# Substitutions in a minibinder against a bacterial DUF2241 domain-containing protein

The target is a bacterial DUF2241 domain-containing protein: MNGETDLRALLTGLRPQLNPGRYVFTTIRSAIPSGVDPVATVREPEGLTLVVRQEEADAAGLPYEYVAGWITLRVHSALDAVGLTAAVARELTAVGLSCNVVAGFHHDHLFVPVERAAEAVEVLLRLARRSA

The starting minibinder: DALDDAVRKALEIVEAYERGESDKDLASLKVPASFSEDEVQEALERVVRGIESRPSGKVEYARDEEPFVAFVDDPIYVWIPFREAN

A model of the two together, with the target as the first chain:
Amino acid sequence: MNGETDLRALLTGLRPQLNPGRYVFTTIRSAIPSGVDPVATVREPEGLTLVVRQEEADAAGLPYEYVAGWITLRVHSALDAVGLTAAVARELTAVGLSCNVVAGFHHDHLFVPVERAAEAVEVLLRLARRSA
Amino acid sequence: DALDDAVRKALEIVEAYERGESDKDLASLKVPASFSEDEVQEALERVVRGIESRPSGKVEYARDEEPFVAFVDDPIYVWIPFREAN
């Protein structure tokens, strides 16, 4: 497959999935607290970034300033994602939505303001429809 | 009731599109998470019938596409595709 055909196929098959729950970004410099099962982690010089369920962060006393909804892009194959992240980010930017991307082994994942998460899904569904 | 309200709000999106006030071509059906599959299906079918019965004739349900269902804590969302009629 080539890049232009691959991008169109990837966008057509985008299939955003809004995961249940509310998620927050926080950081720790010690062991992950008991009762916290992060959906994503990133090691940084300042500490370990955690993306965790809001209730887990609250129970563990972890600070956060941003509450997100978690969207998984169910399109197949991360290797075929040339241009995918750019197209997604551009569409969300057009409606004034920030987008925090975490690349998984199988799928890309987006974290957007929880109060606008359903709107973000709709934007991505419309992108997929236009790309068909 | 909740079913009637959900259907009405979804069709308001179609009406805004017909009036040229919006380019949103997905009718958004929002129903309580307590709805059974049968209740969700009924609401979906009412929206489809509502799209197909628009007096303007400007829009049609996109039968070659499938409605997209997403679940959040509450409510359940269904997006129903429509487009300009030819």

All structures and binding effects here are predictions drawn from computer-modelled interfaces, and none has been measured.

1. With F68H, the binder is predicted to hold the target more firmly than the starting design does. On the binder's third strand, F68 rests against target L125. Histidine keeps that contact and adds a hydrogen bond to the backbone of target P16, which a phenyl ring cannot make and which likely explains the gain. This variant becomes the template, the best design so far, on which new substitutions are made.

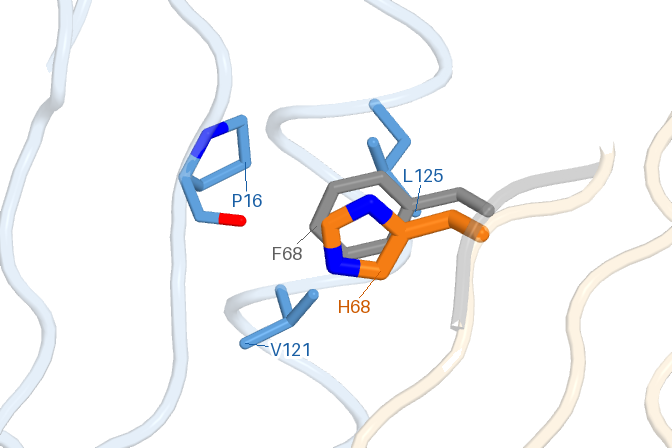
F68H beside target P16, V121 and L125, with the old side chain gray, the new one orange and target residues blue. These views use one predicted model apiece and draw its polar contacts as dashes; the text counts only contacts that most of the models share.

2. A loop substitution in the binder, V72N, weakens predicted binding. Valine lies against target L18, N19 and P20, whereas asparagine touches only L18. A polar amide seems a poorer match for the leucine and proline surfaces, and the template keeps V72.

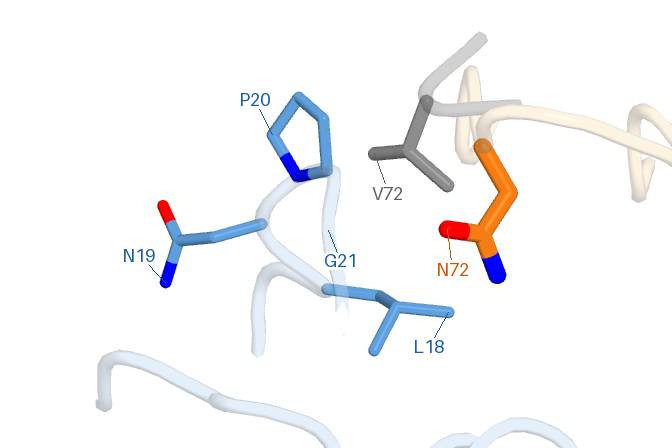
V72N with target L18, N19, P20 and G21.

3. D73W is predicted to impair binding severely. The binder's loop aspartate hydrogen-bonds to the backbone of target G21, and the tryptophan variant cannot be placed reliably on the target. Either the loss of that bond or the added bulk could be responsible. D73 stays.

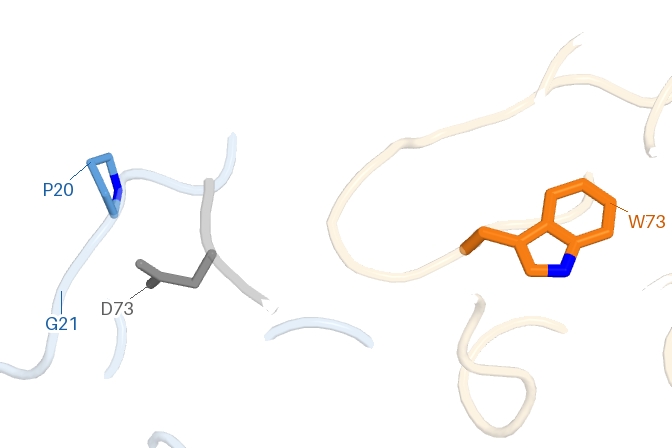
D73W laid onto the template's pose, near target P20 and G21.

4. The D23E variant is expected to keep roughly the same affinity. D23, in a binder loop, makes a salt bridge and a backbone hydrogen bond with target R126, while the longer glutamate finds no lasting partner. The contacts do not explain why this costs so little, and the template is unchanged.

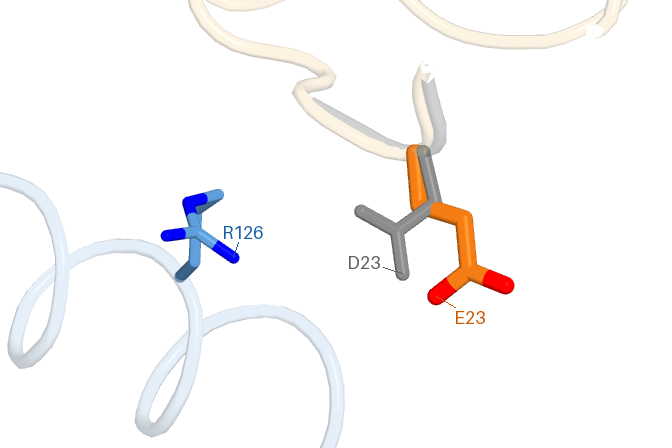
D23E with target R126.

5. The binder is changed by Y77E, and the prediction is a large loss of binding. Y77, on the fourth strand, covers target A118; with glutamate there is no dependable model of the complex. A small, nonpolar alanine on a helix presumably suits an aromatic ring much better than a carboxylate, so the tyrosine remains.

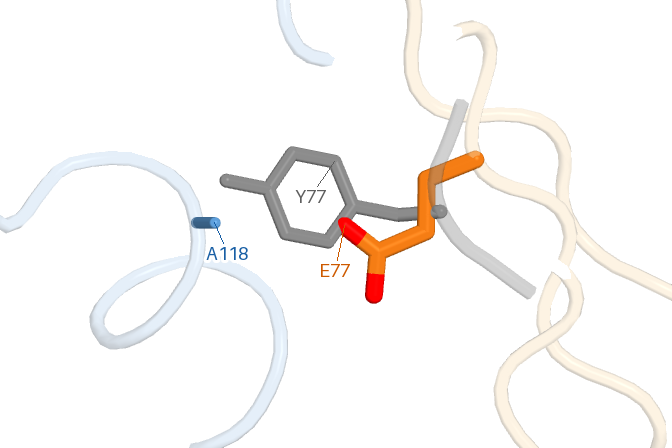
Y77E with target A118.

6. With E65K, the modelled binder holds the target far less firmly. The loop glutamate forms a salt bridge with target R129. Lysine would put a positive charge beside that arginine, a plausible cause, although the variant's placement is too uncertain to show it. The substitution is dropped.

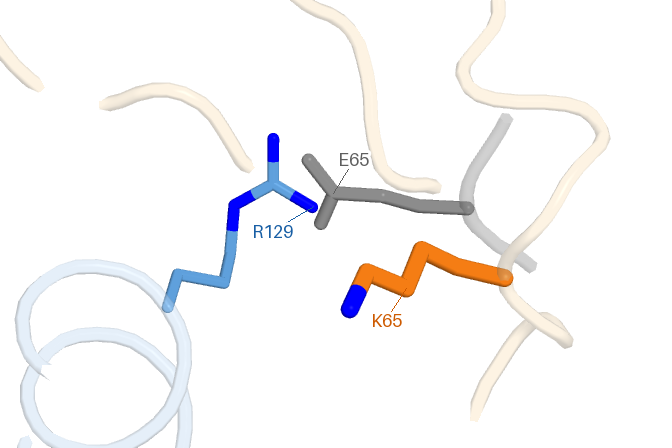
E65K with target R129.

7. On the binder's fourth strand, P81T greatly weakens computed binding. Proline sits against target R129, and threonine leaves the binding geometry unresolved. The proline ring may matter for its contact, for its restraint on the backbone, or for both. It is retained.

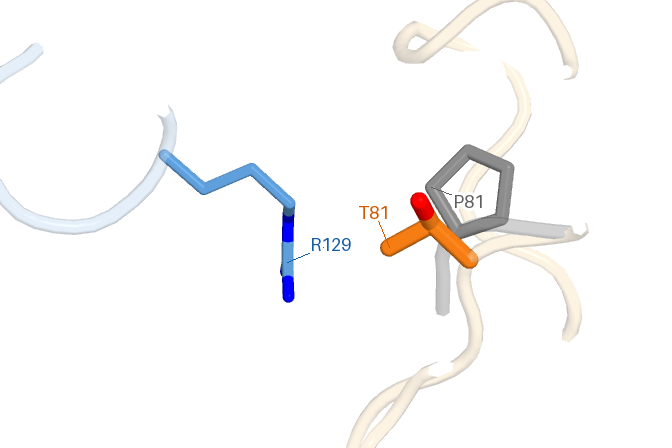
P81T with target R129.

8. W79A is expected to do great harm to binding. From the fourth strand, the binder's tryptophan spreads over target A118, V121, E122 and L125 and hydrogen-bonds to E122. The alanine variant yields no convincing complex, likely because a methyl group leaves this face of the helix uncovered. W79 stays.

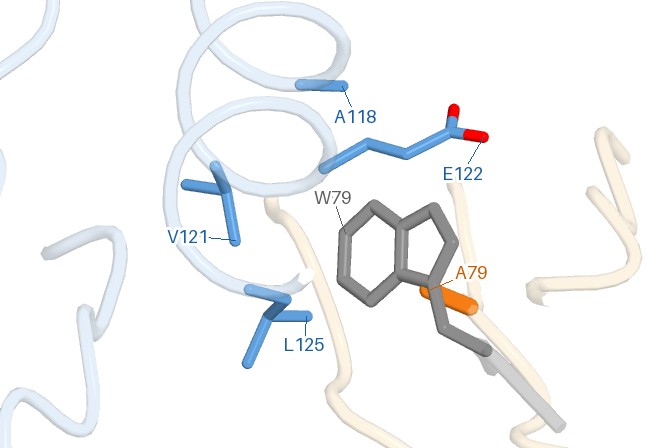
W79A with target A118, V121, E122 and L125.

9. The L26A variant loses much of its predicted affinity. Leucine, on the binder's first strand, fits against target L125, R126 and R129; alanine only grazes R129. Binder D25 also loses its salt bridge to R126 and its backbone hydrogen bond to R129, and binder E65 its bridge to R129, while both acids now lean on R129. A new bridge from binder K24 to target E122 does not compensate. L26 appears to position the surrounding polar contacts, and it is kept.

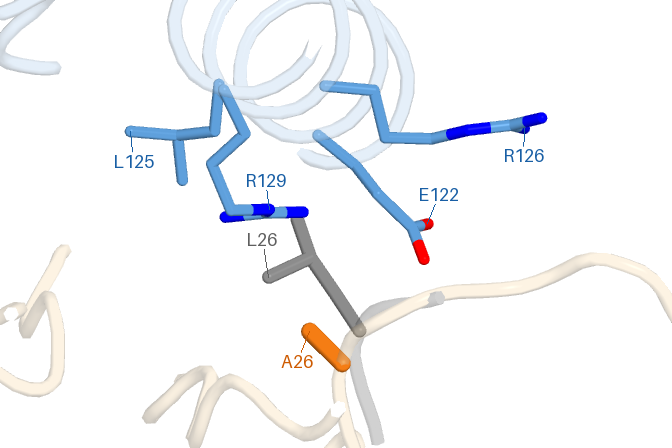
L26A with target E122, L125, R126 and R129.

10. The binder is changed by E65Q, and what follows is weaker predicted binding. Glutamine still reaches target R129, but with a hydrogen bond in place of the salt bridge. Alongside the larger loss with lysine, this suggests that the negative charge itself matters. The template keeps E65.

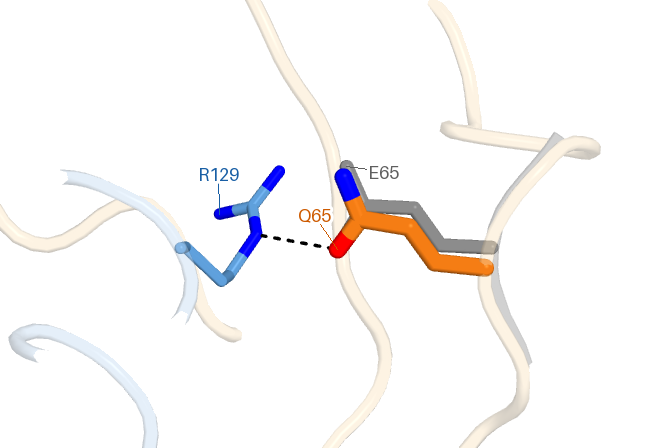
E65Q with target R129.

11. With V72M, the binder is expected to hold the target about as firmly. Methionine retains valine's contact with target L18 but gives up N19 and P20, while binder A70 comes to rest on L18. These changes may offset one another, and the substitution is not carried forward.

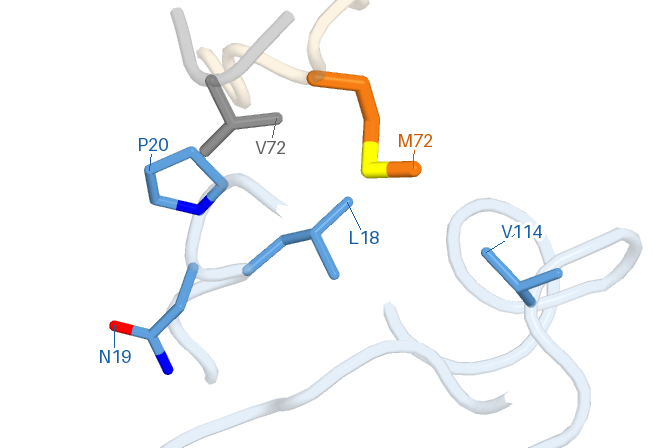
V72M with target L18, N19, P20 and V114.

12. At the same loop position, V72D sharply weakens predicted binding. No trustworthy arrangement replaces valine's fit against target L18, N19 and P20. With methionine tolerated and asparagine unfavorable, the likely reading is that this patch prefers a nonpolar partner and makes burying a charge especially costly. V72 remains.

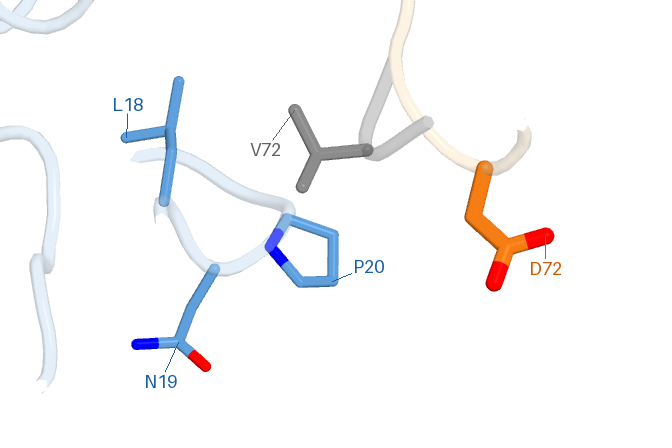
V72D laid onto the template's pose, with target L18, N19 and P20.

13. K24R is predicted to improve binding. The binder's loop lysine only brushes target E122 and R126, whereas arginine forms a salt bridge with E122. The charge is the same, so the gain plausibly comes from the reach of the guanidinium group and its good geometric match to a carboxylate. The template now carries F68H/K24R.

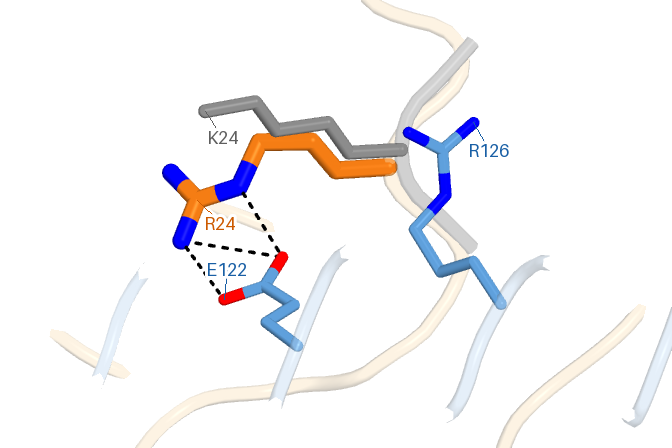
K24R with target E122 and R126.

14. The D25Y variant suffers a large drop in computed affinity. The binder's loop aspartate forms salt bridges with target R126 and R129, plus a backbone hydrogen bond to R129. With tyrosine, the binder has no well-defined position on the target, presumably because a bulky neutral ring cannot stand in for an acid between these arginines. D25 stays.

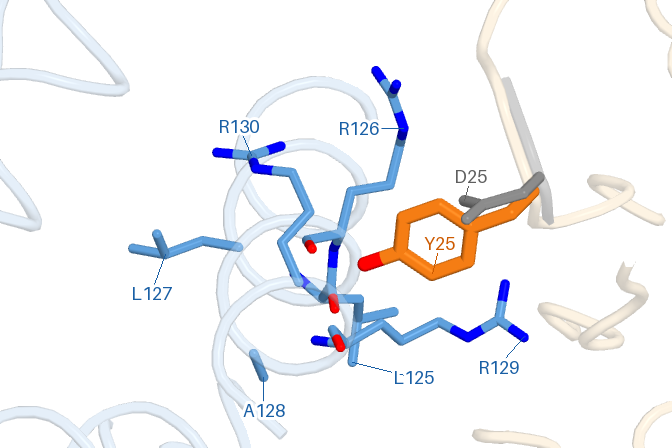
D25Y laid onto the template's pose, with target L125 through R130.

15. The binder is changed by R24E, and the modelled result is severe impairment. Where arginine pairs with target E122, glutamate puts a like charge close to it. The new side chain does lie against target R126 and form a salt bridge, but binder D23 and D25 lose their own bridges to R126, and D23 its backbone hydrogen bond too. The extra acid seems both to repel the target and to compete with its neighbors. R24 is kept.

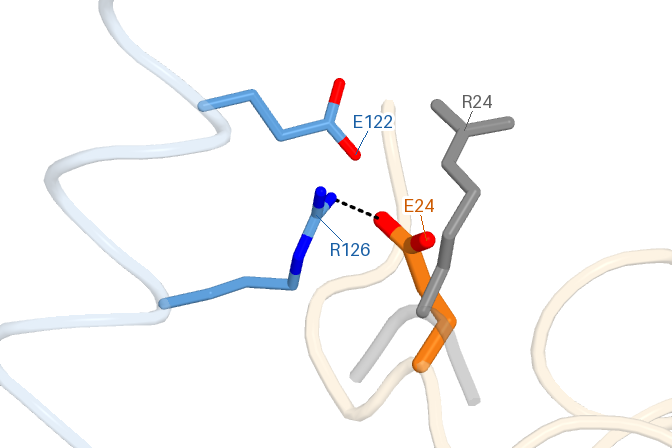
R24E with target E122 and R126.

16. With W79V, the binder is predicted to grip the target far less firmly. Tryptophan spans target A118, V121, E122 and L125, and valine, like alanine, gives no reliable complex. Being hydrophobic is apparently not enough without the breadth of the indole ring, so the template is unchanged.

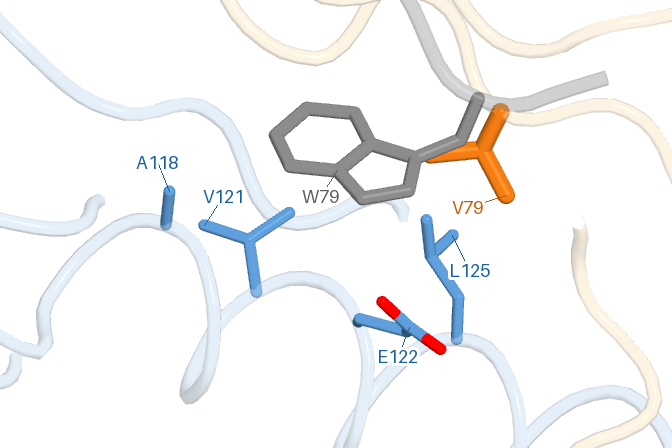
W79V with target A118, V121, E122 and L125.

17. On the binder's third strand, V69A leaves predicted binding essentially as it is. V69 makes a backbone hydrogen bond to target Q17, while alanine has no persistent contact. That suggests neither the bond nor the valine side chain contributes much. The substitution is not adopted.

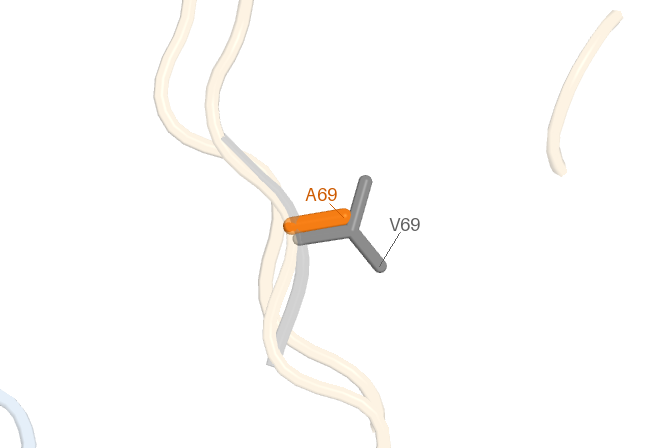
V69A, with no target residue close enough to be drawn.

18. V72M, now made on the template containing R24, is expected to make little difference to binding. In this comparison valine touches target L18 and P20, and methionine touches N19 as well. The details differ from variant 11, but the outcome again fits a site that accepts either nonpolar side chain. Valine stays.

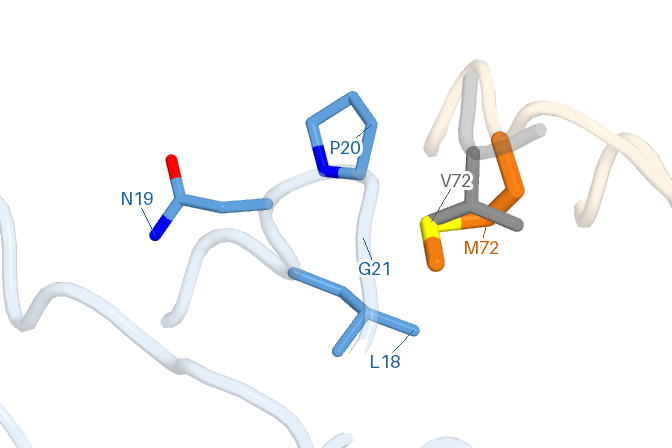
V72M with target L18, N19, P20 and G21.

19. The F71R variant gains predicted affinity. The binder's loop phenylalanine only skims target P20, and arginine makes no consistent contact with the target, although binder D73 now settles against P20. The effect may be indirect, through the shape of the loop, but the contacts do not establish the cause. This variant becomes the template.

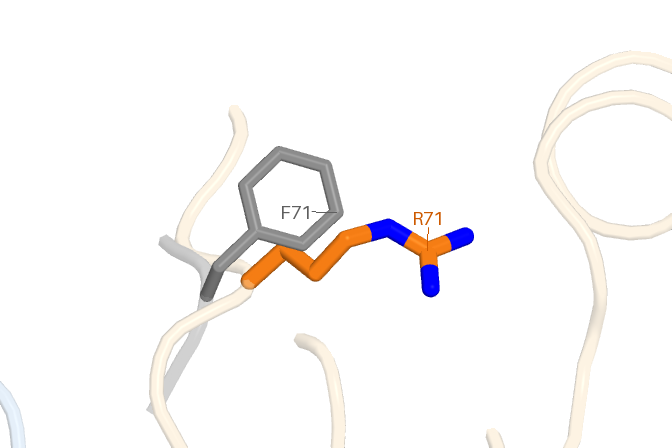
F71R, with no target residue near enough to be shown.

The best design overall is F68H/K24R/F71R, which has a confidently modelled interface and is predicted to bind far better than the starting design: DALDDAVRKALEIVEAYERGESDRDLASLKVPASFSEDEVQEALERVVRGIESRPSGKVEYARDEEPHVARVDDPIYVWIPFREAN

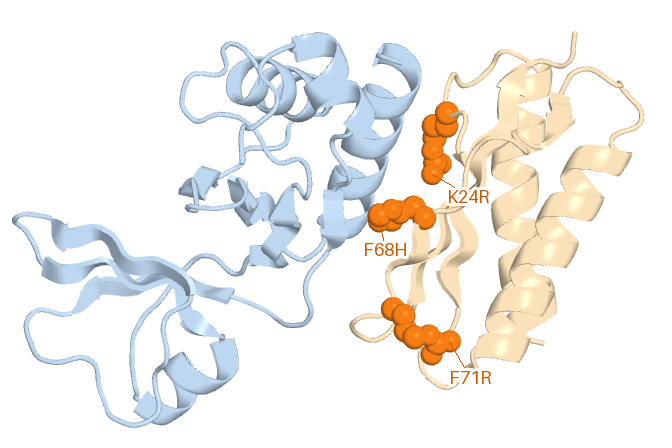
The final complex, with the target pale blue, the binder pale orange and the side chains changed by F68H/K24R/F71R as orange spheres.

The predictions favor a binder that covers the target's helical face from A118 to R129 with substantial aromatic and nonpolar side chains. Binder W79 spans the middle, with Y77 over target A118 and L26 against target L125, R126 and R129. Shrinking W79 or L26, or making position 77 acidic, is very costly. Binder P81 is also worth keeping, perhaps for backbone shape, since it is not among the final contacts.

Around this core, the models favor complementary charges: acids at binder positions 25 and 65 for the target's arginines, and arginine at 24 for target E122. Binder D23 adds a bridge to target R126 but tolerates glutamate, and binder F82 makes a backbone hydrogen bond to target R129. Charge reversal at 24 or 65, a neutral amide at 65 and a bulky ring at 25 are all best avoided.

Along target P16 to G21, the preference is for histidine at binder position 68 and aspartate at 73, both hydrogen-bonding to the target's backbone, with valine or methionine at 72. Arginine is favored over phenylalanine at 71, though it has no steady partner on the target. The substitutions to avoid here are a polar or acidic side chain at 72 and tryptophan at 73.